# Side-chain replacements in a nanobody against a putative DNA polymerase beta domain

The target was a putative DNA polymerase beta domain protein region from Alphaproteobacteria.

Target sequence: MTDKADIFKKLSTMQDELDEFGIARIGLFGSYARGTPRSDSDIDMLVEFYETPGLIQLAELHIRLEESFGRRVDIATTQMLSADLKDNVLSEVIFDDKTSQA

Starting nanobody, numbered sequentially: QVQLQESGGGLVQPGGSLRLSCAASGTTSRLRSMGWYRQAPGKERELVASINKFGGPMYAESVEGRFTISRDNVKNTLYLQMNSLKPEDTAMYYCRDLSSKSWGQGTQVTVSS

Predicted starting complex, target first:
């Protein structure tokens, strides 16, 4: 996994599992969305749930995504984002409509 | 090689408050996706609060409104402010990265009248 296209391709293969987590869509932000990831960069994901997630649900998703991608994944939701970060994240987040249509 | 040291536990009466600390040490330590867990005698460990680098703390229903997780990135320290403590909050409390497989020694919180 070295760029955003690879990440979205992997996410499309997990669609049934993401549906079981109650996820409406997943976007990327941070270095992968900007096209400047380093080899040790975390994957920053914005996850939109159909209903507000619980603590355990979010923790389980975090672990599952790290297992799938073999690297650190950081998850945000709109409700988790601090006011200081919200504008920046929302302005750079990328949702891959091609991947989400699969 | 991040080492986490929990502290701040103790004996407190119902309705009291405690603040737990989790100091990270090590040459490259960074607090990322962190959690506070607890384990009461005879029970499984449970996650009670989590926070990551984007803020946005989350809580178990049993502690929401009473516990506040926070972090100080300069001191590389995670905190759990526990207010309105109840006897059922009695447990050993642990901090760790959500993806970690290892546990520290924890800090004991005992709430009794």

All structures and binding outcomes here were computed, and none was measured.

## 1. S33->Y

We began in the binder's CDR1 with S33->Y, where serine only grazed the target's H62 and D74. The replacement was predicted to be beneficial and entered the parent sequence, the best design so far. Tyrosine rested against the target's A59 and H62, probably filling space that serine could not reach. Elsewhere, binder S99 gained a hydrogen bond to target R72, while binder K53 lost its salt bridge to target D42.

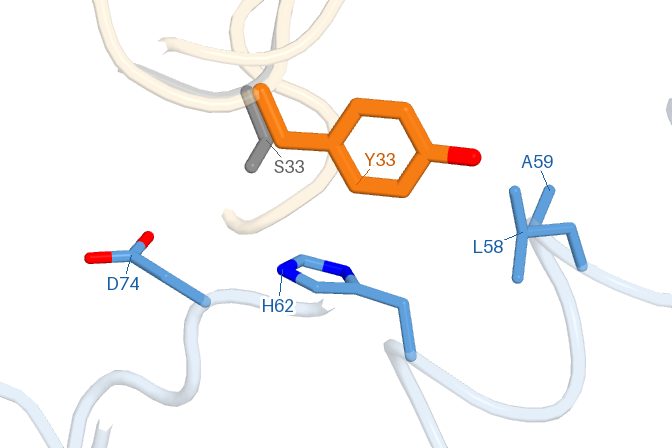
S33->Y beside target L58, A59, H62 and D74, with the old side chain gray, the new one orange and the target's residues blue. Throughout, dashed lines are the polar contacts of just the one model drawn; the text counts only contacts that most of the models share.

## 2. M58->L

In CDR2, M58->L replaced a methionine lying against the target's G54, L55 and L58. Predicted binding was much weaker, and no reliable complex emerged. The contacts offered no explanation for so large an effect.

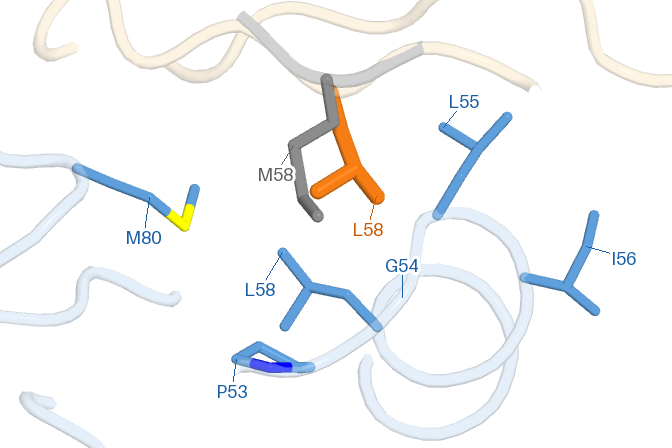
M58->L near target G54, L55, L58 and M80.

## 3. R32->L, F54->A, M58->R

Next came R32->L in CDR1, with F54->A and M58->R in CDR2. R32 bridged to target D42 and lay against R72, F54 touched the target's F29, D74, I75, A76, L81 and L85, and M58 covered its G54, L55 and L58. The combination was predicted to be strongly deleterious, leaving the binder's placement uncertain. Removing a ring or putting charge on a nonpolar patch could each have been costly.

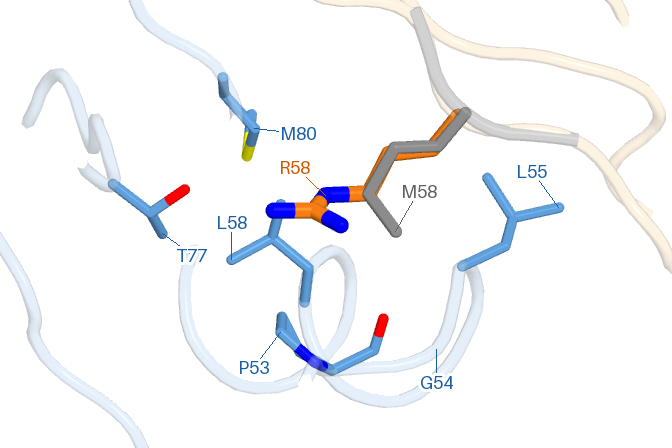
M58->R near target G54, L55, L58 and M80.

## 4. F54->L

F54->L changed only the ring nestled among the target's F29, A76, L81 and L85. It was expected to reduce affinity sharply, and no dependable structure resulted. Leucine was still hydrophobic, which suggested that size or flatness mattered too.

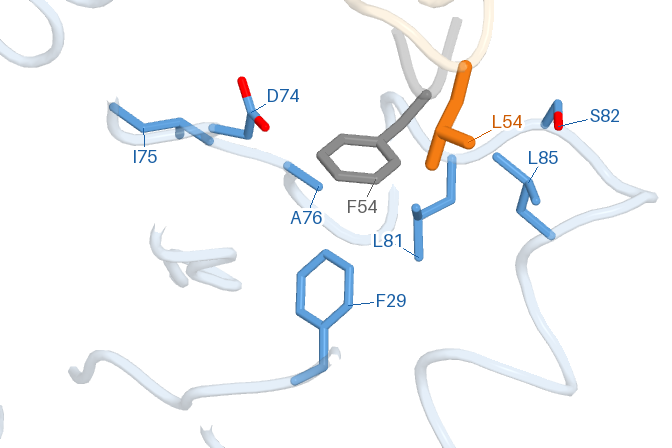
F54->L among target F29, I75, A76, L81 and L85.

## 5. Y33->F, Y59->F, D97->R

This step combined Y33->F, Y59->F in CDR2 and D97->R in CDR3. Y33 touched the target's A59 and H62, Y59 brushed its L55, and D97 formed a salt bridge with its R72. Predicted binding was far weaker, with no trustworthy arrangement. Facing arginine with arginine was a plausible cause, though not one tested alone.

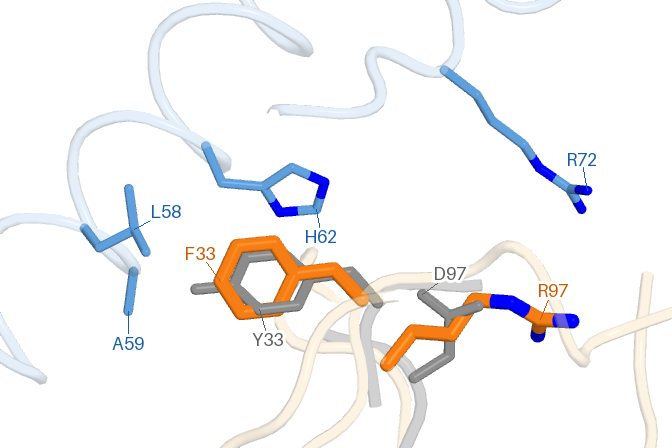
Y33->F and D97->R near target A59, H62 and R72.

## 6. L98->I

In CDR3, L98->I altered a leucine that leaned on target A59. It was expected to enhance affinity and joined the parent sequence. Isoleucine reached the target's H62 and I63 as well, so its branching apparently suited this helix. Binder Y33 also gained contact with target L58, although the binder's R32 lost its bridge to D42 and its S99 lost the bond to R72.

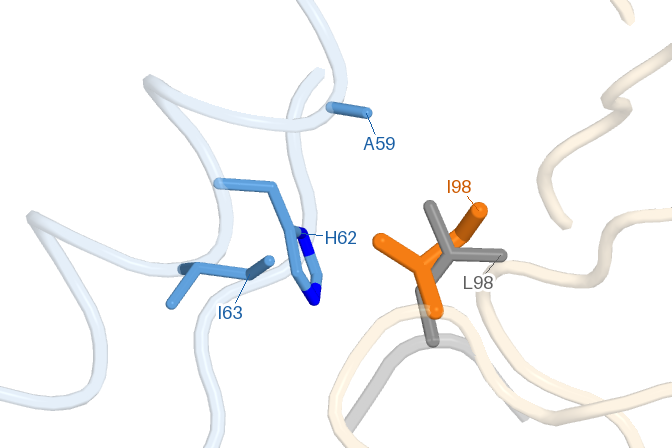
L98->I beside target A59, H62 and I63.

## 7. L31->S

L31->S changed a CDR1 leucine that made no lasting contact with the target. The replacement was predicted to be highly deleterious, and the complex could not be modelled reliably. Contacts did not explain this, but the leucine may have supported the loop's shape.

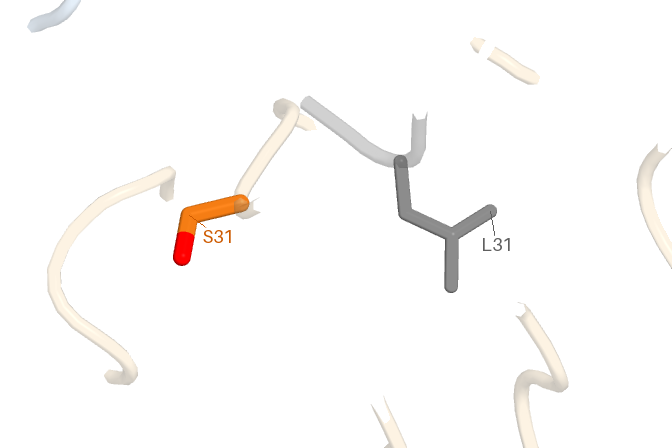
L31->S, with no target residue close enough to draw.

## 8. R32->Q, Y33->W, Y59->F

Here R32->Q and Y33->W accompanied Y59->F. R32 sat against the like-charged target R72, Y33 covered the target's L58, A59 and H62, and Y59 skimmed its L55. Together they were expected to reduce affinity greatly, and the binder found no convincing position. Tryptophan may have been too bulky, but the effects could not be separated.

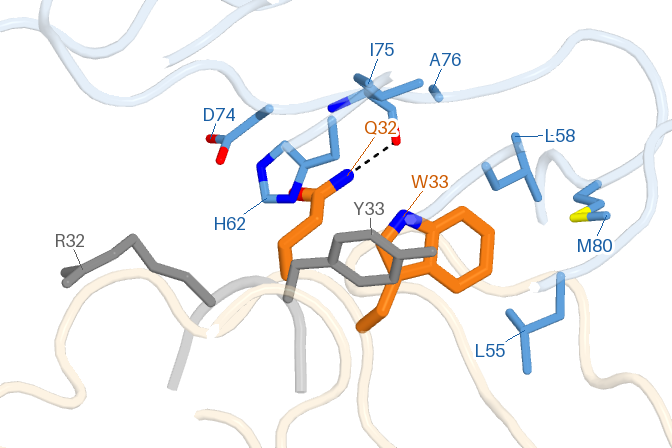
Y33->W and R32->Q near target L58, H62 and D74.

## 9. F54->Y, I98->V, S99->D

We then saw F54->Y alongside I98->V and S99->D in CDR3. F54 occupied the target pocket around F29, I98 touched the target's A59, H62 and I63, and S99 hydrogen-bonded to its H62 and E66. Predicted binding was much weaker, with no dependable geometry. Aspartate might have repelled E66, and valine offered less nonpolar surface.

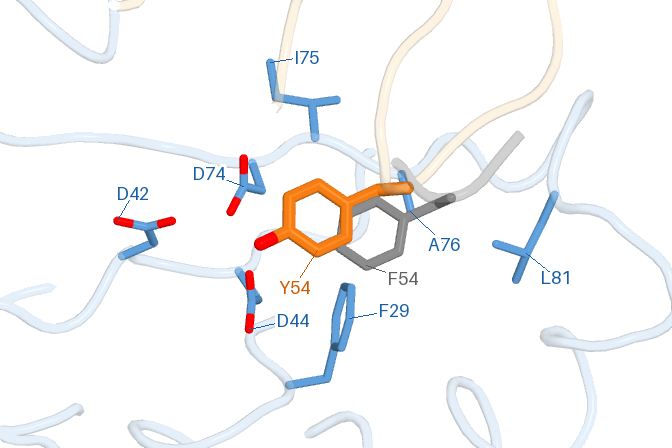
F54->Y near target F29, D44, D74 and A76.

## 10. F54->I

F54->I exchanged the ring touching the target's F29, D74, I75, A76 and L85 for a branched chain. This was predicted to be severely deleterious, and no credible complex formed. As with leucine, hydrophobicity alone seemed insufficient.

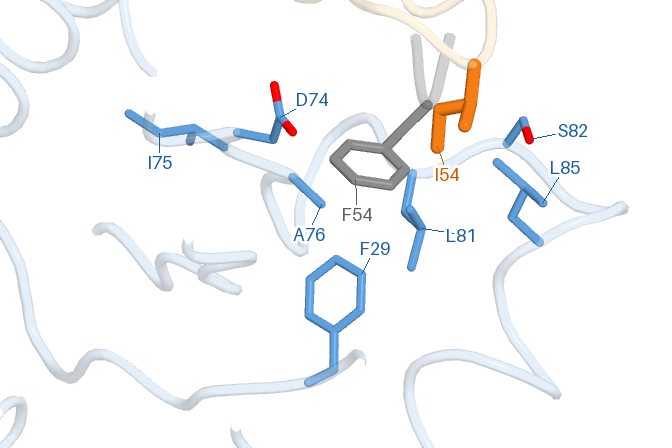
F54->I among target F29, I75, A76 and L85.

## 11. R32->E, F54->I, Y59->K

F54->I returned with R32->E and Y59->K. The old residues met the target's F29 pocket, R72 and, faintly, L55, respectively. The set was expected to reduce affinity drastically, and the binding mode remained unresolved. Glutamate could in principle attract R72, but F54->I had already been enough for a large predicted loss.

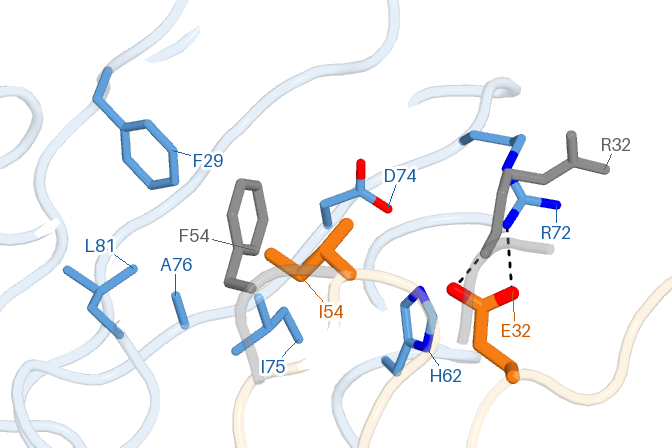
F54->I and R32->E near target F29, R72 and D74.

## 12. S29->V, M58->L, K101->T

This step paired M58->L with S29->V in CDR1 and K101->T in CDR3. M58 lay on the target's G54, L55, L58 and M80, while S29 and K101 had no persistent contacts. Predicted binding was stronger, and all three entered the parent sequence.

The new leucine kept the target's L55, L58 and M80, and the other two replacements stayed out of contact. Since M58->L alone had been predicted to be deleterious in step 2, its effect apparently depended on context, perhaps on these partners or on I98. No single replacement could take the credit.

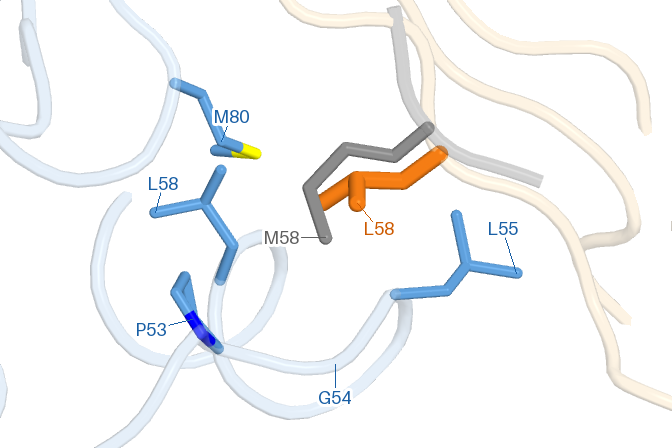
M58->L beside target G54, L55, L58 and M80.

## 13. Y33->T, Y59->M, S99->N

Y33->T, Y59->M and S99->N came together. Y33 now hydrogen-bonded to the backbone of target A59 besides covering L58, A59 and H62. Y59 grazed target L55, and S99 bonded to target H62 and E66. The trio was predicted to be strongly deleterious. Threonine retained only H62, with a hydrogen bond, methionine still grazed L55, and asparagine merely rested on E66. Lost ring contacts and lost bonds at position 99 may both have contributed.

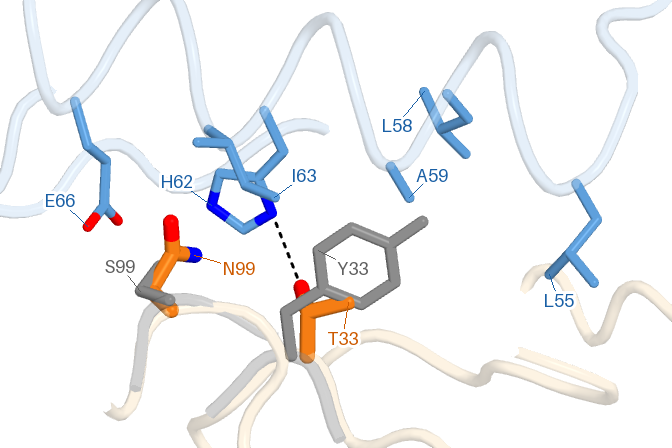
Y33->T and S99->N near target L58, A59, H62 and E66.

## 14. F54->H

F54->H put a smaller, more polar ring where phenylalanine touched the target's F29, D74, I75, A76 and L85. Predicted binding was weaker. Histidine lost I75 and L85, and binder K53 lost its salt bridge to target D44. The ring probably preserved only part of the fit.

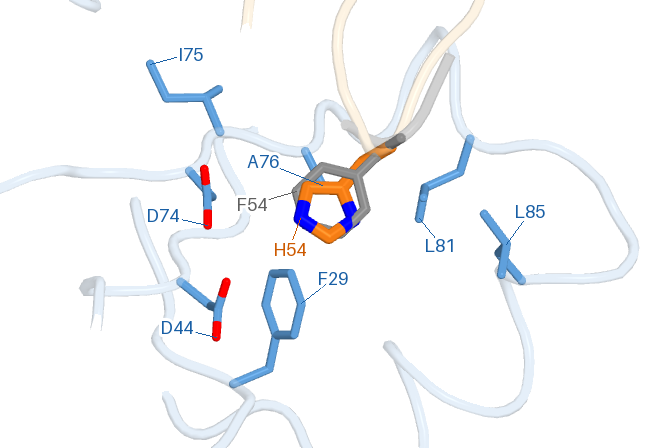
F54->H among target F29, D44, D74, A76 and L85.

## 15. Y33->F, S50->A, N52->R

Y33->F was joined by S50->A and N52->R in CDR2. Y33 and N52 hydrogen-bonded to the target backbone at A59 and I75, respectively, while S50 brushed target L55. The combination was expected to reduce affinity. Phenylalanine kept the ring contacts, alanine changed little, and arginine made only glancing contacts. Both backbone bonds disappeared, as did binder K53's bridge to target D44, losses that likely outweighed a new bridge from binder R32 to target E66.

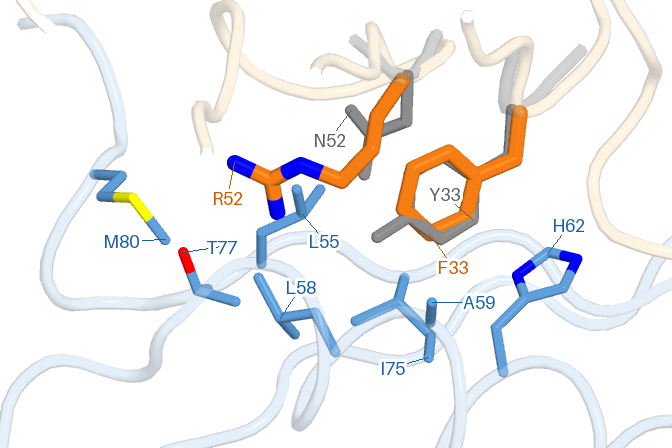
Y33->F and N52->R near target A59, H62, I75 and M80.

## 16. F54->Y

On its own, F54->Y added a hydroxyl to the ring in the target's F29 pocket. It was predicted to be neutral, and the parent sequence kept phenylalanine. Tyrosine hydrogen-bonded to target D44, perhaps offsetting its lost contacts with I75 and L85 and the loss of binder K53's bridge to D44. This suggested that the other replacements had mattered in step 9, although the parent sequence differed then.

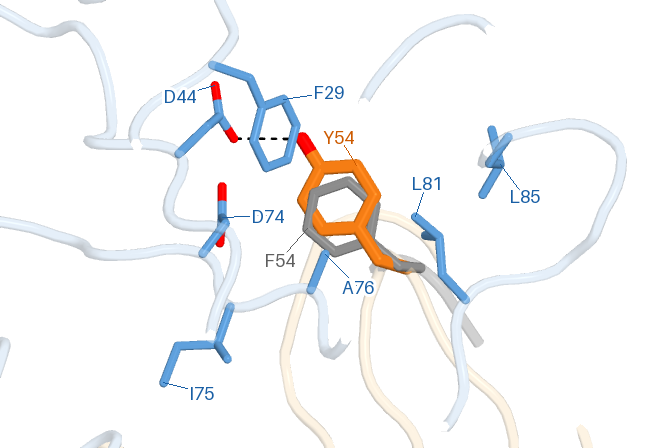
F54->Y among target F29, D44, D74 and A76.

## 17. F54->R

F54->R introduced positive charge where the ring met the target's F29, D74, I75, A76 and L85. Predicted binding was far weaker. Arginine bridged to target D74 and bonded to the I75 backbone, but gave up F29 and L85. Binder K53 gained a bridge to target D42, while binder Y33 and N52 lost their bonds to the target backbone. Charge pairing apparently could not replace the aromatic fit.

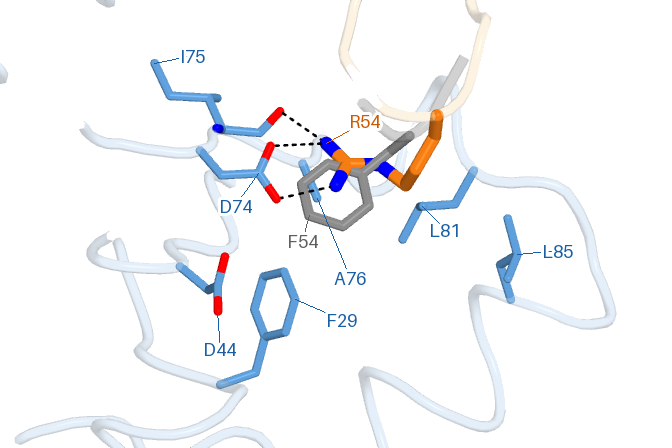
F54->R among target F29, D74, I75, A76 and L85.

## 18. S99->N

S99->N enlarged the CDR3 serine that hydrogen-bonded to the target's H62 and E66. It was expected to reduce affinity substantially. Yet asparagine kept both bonds and also pressed against the target's I63 and E66. Crowding was possible, but the contacts did not account for the loss.

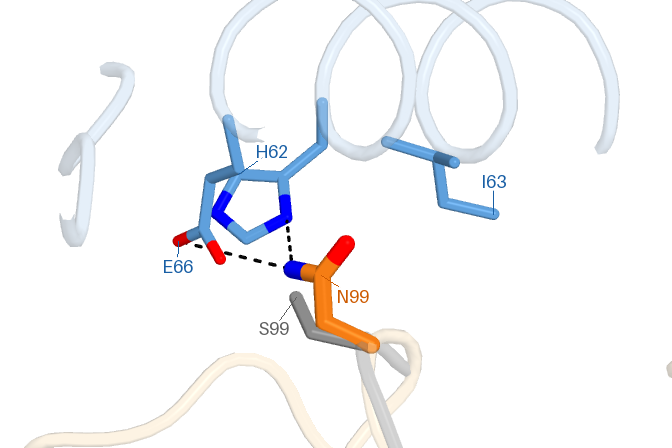
S99->N beside target H62, I63 and E66.

## What the predictions favored

The best design came from step 12 and carried S29->V, S33->Y, M58->L, L98->I and K101->T. Its predicted binding was far stronger than the starting nanobody's, and its interface was modelled with confidence.

Final sequence: QVQLQESGGGLVQPGGSLRLSCAASGTTVRLRYMGWYRQAPGKERELVASINKFGGPLYAESVEGRFTISRDNVKNTLYLQMNSLKPEDTAMYYCRDISSTSWGQGTQVTVSS

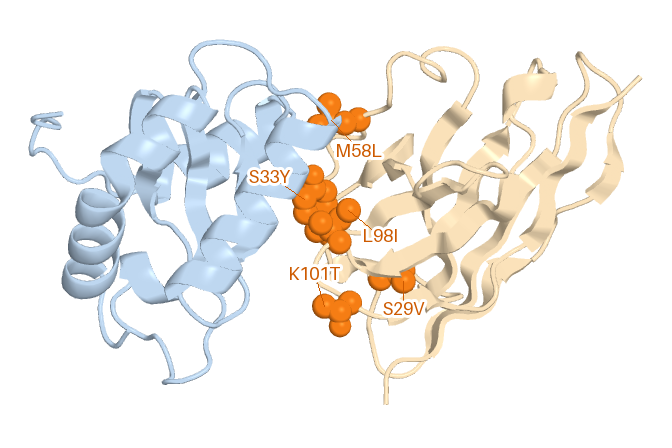
The final complex, with the target pale blue, the binder pale orange and the side chains that differ from the start as orange spheres.

At binder position 54, the predictions favored a large, uncharged ring, phenylalanine or tyrosine, against the target's F29 and A76. Along the target helix from L55 to E66, they favored tyrosine at 33, isoleucine at 98 and a small serine at 99. Nonpolar binder residues at 47 and 58 covered the target's L55, although leucine at 58 was favored only in context.

Polar contacts completed the modelled interface, with binder N52 bonded to the target's I75 backbone and binder K53 paired with its D44 and D74. K53 was never varied, and N52 and D97 changed only in combinations, so their individual importance remained uncertain.

The predictions argued against aliphatic residues, histidine or arginine at 54, asparagine at 99, and serine in place of binder L31, even though that leucine made no lasting contact with the target.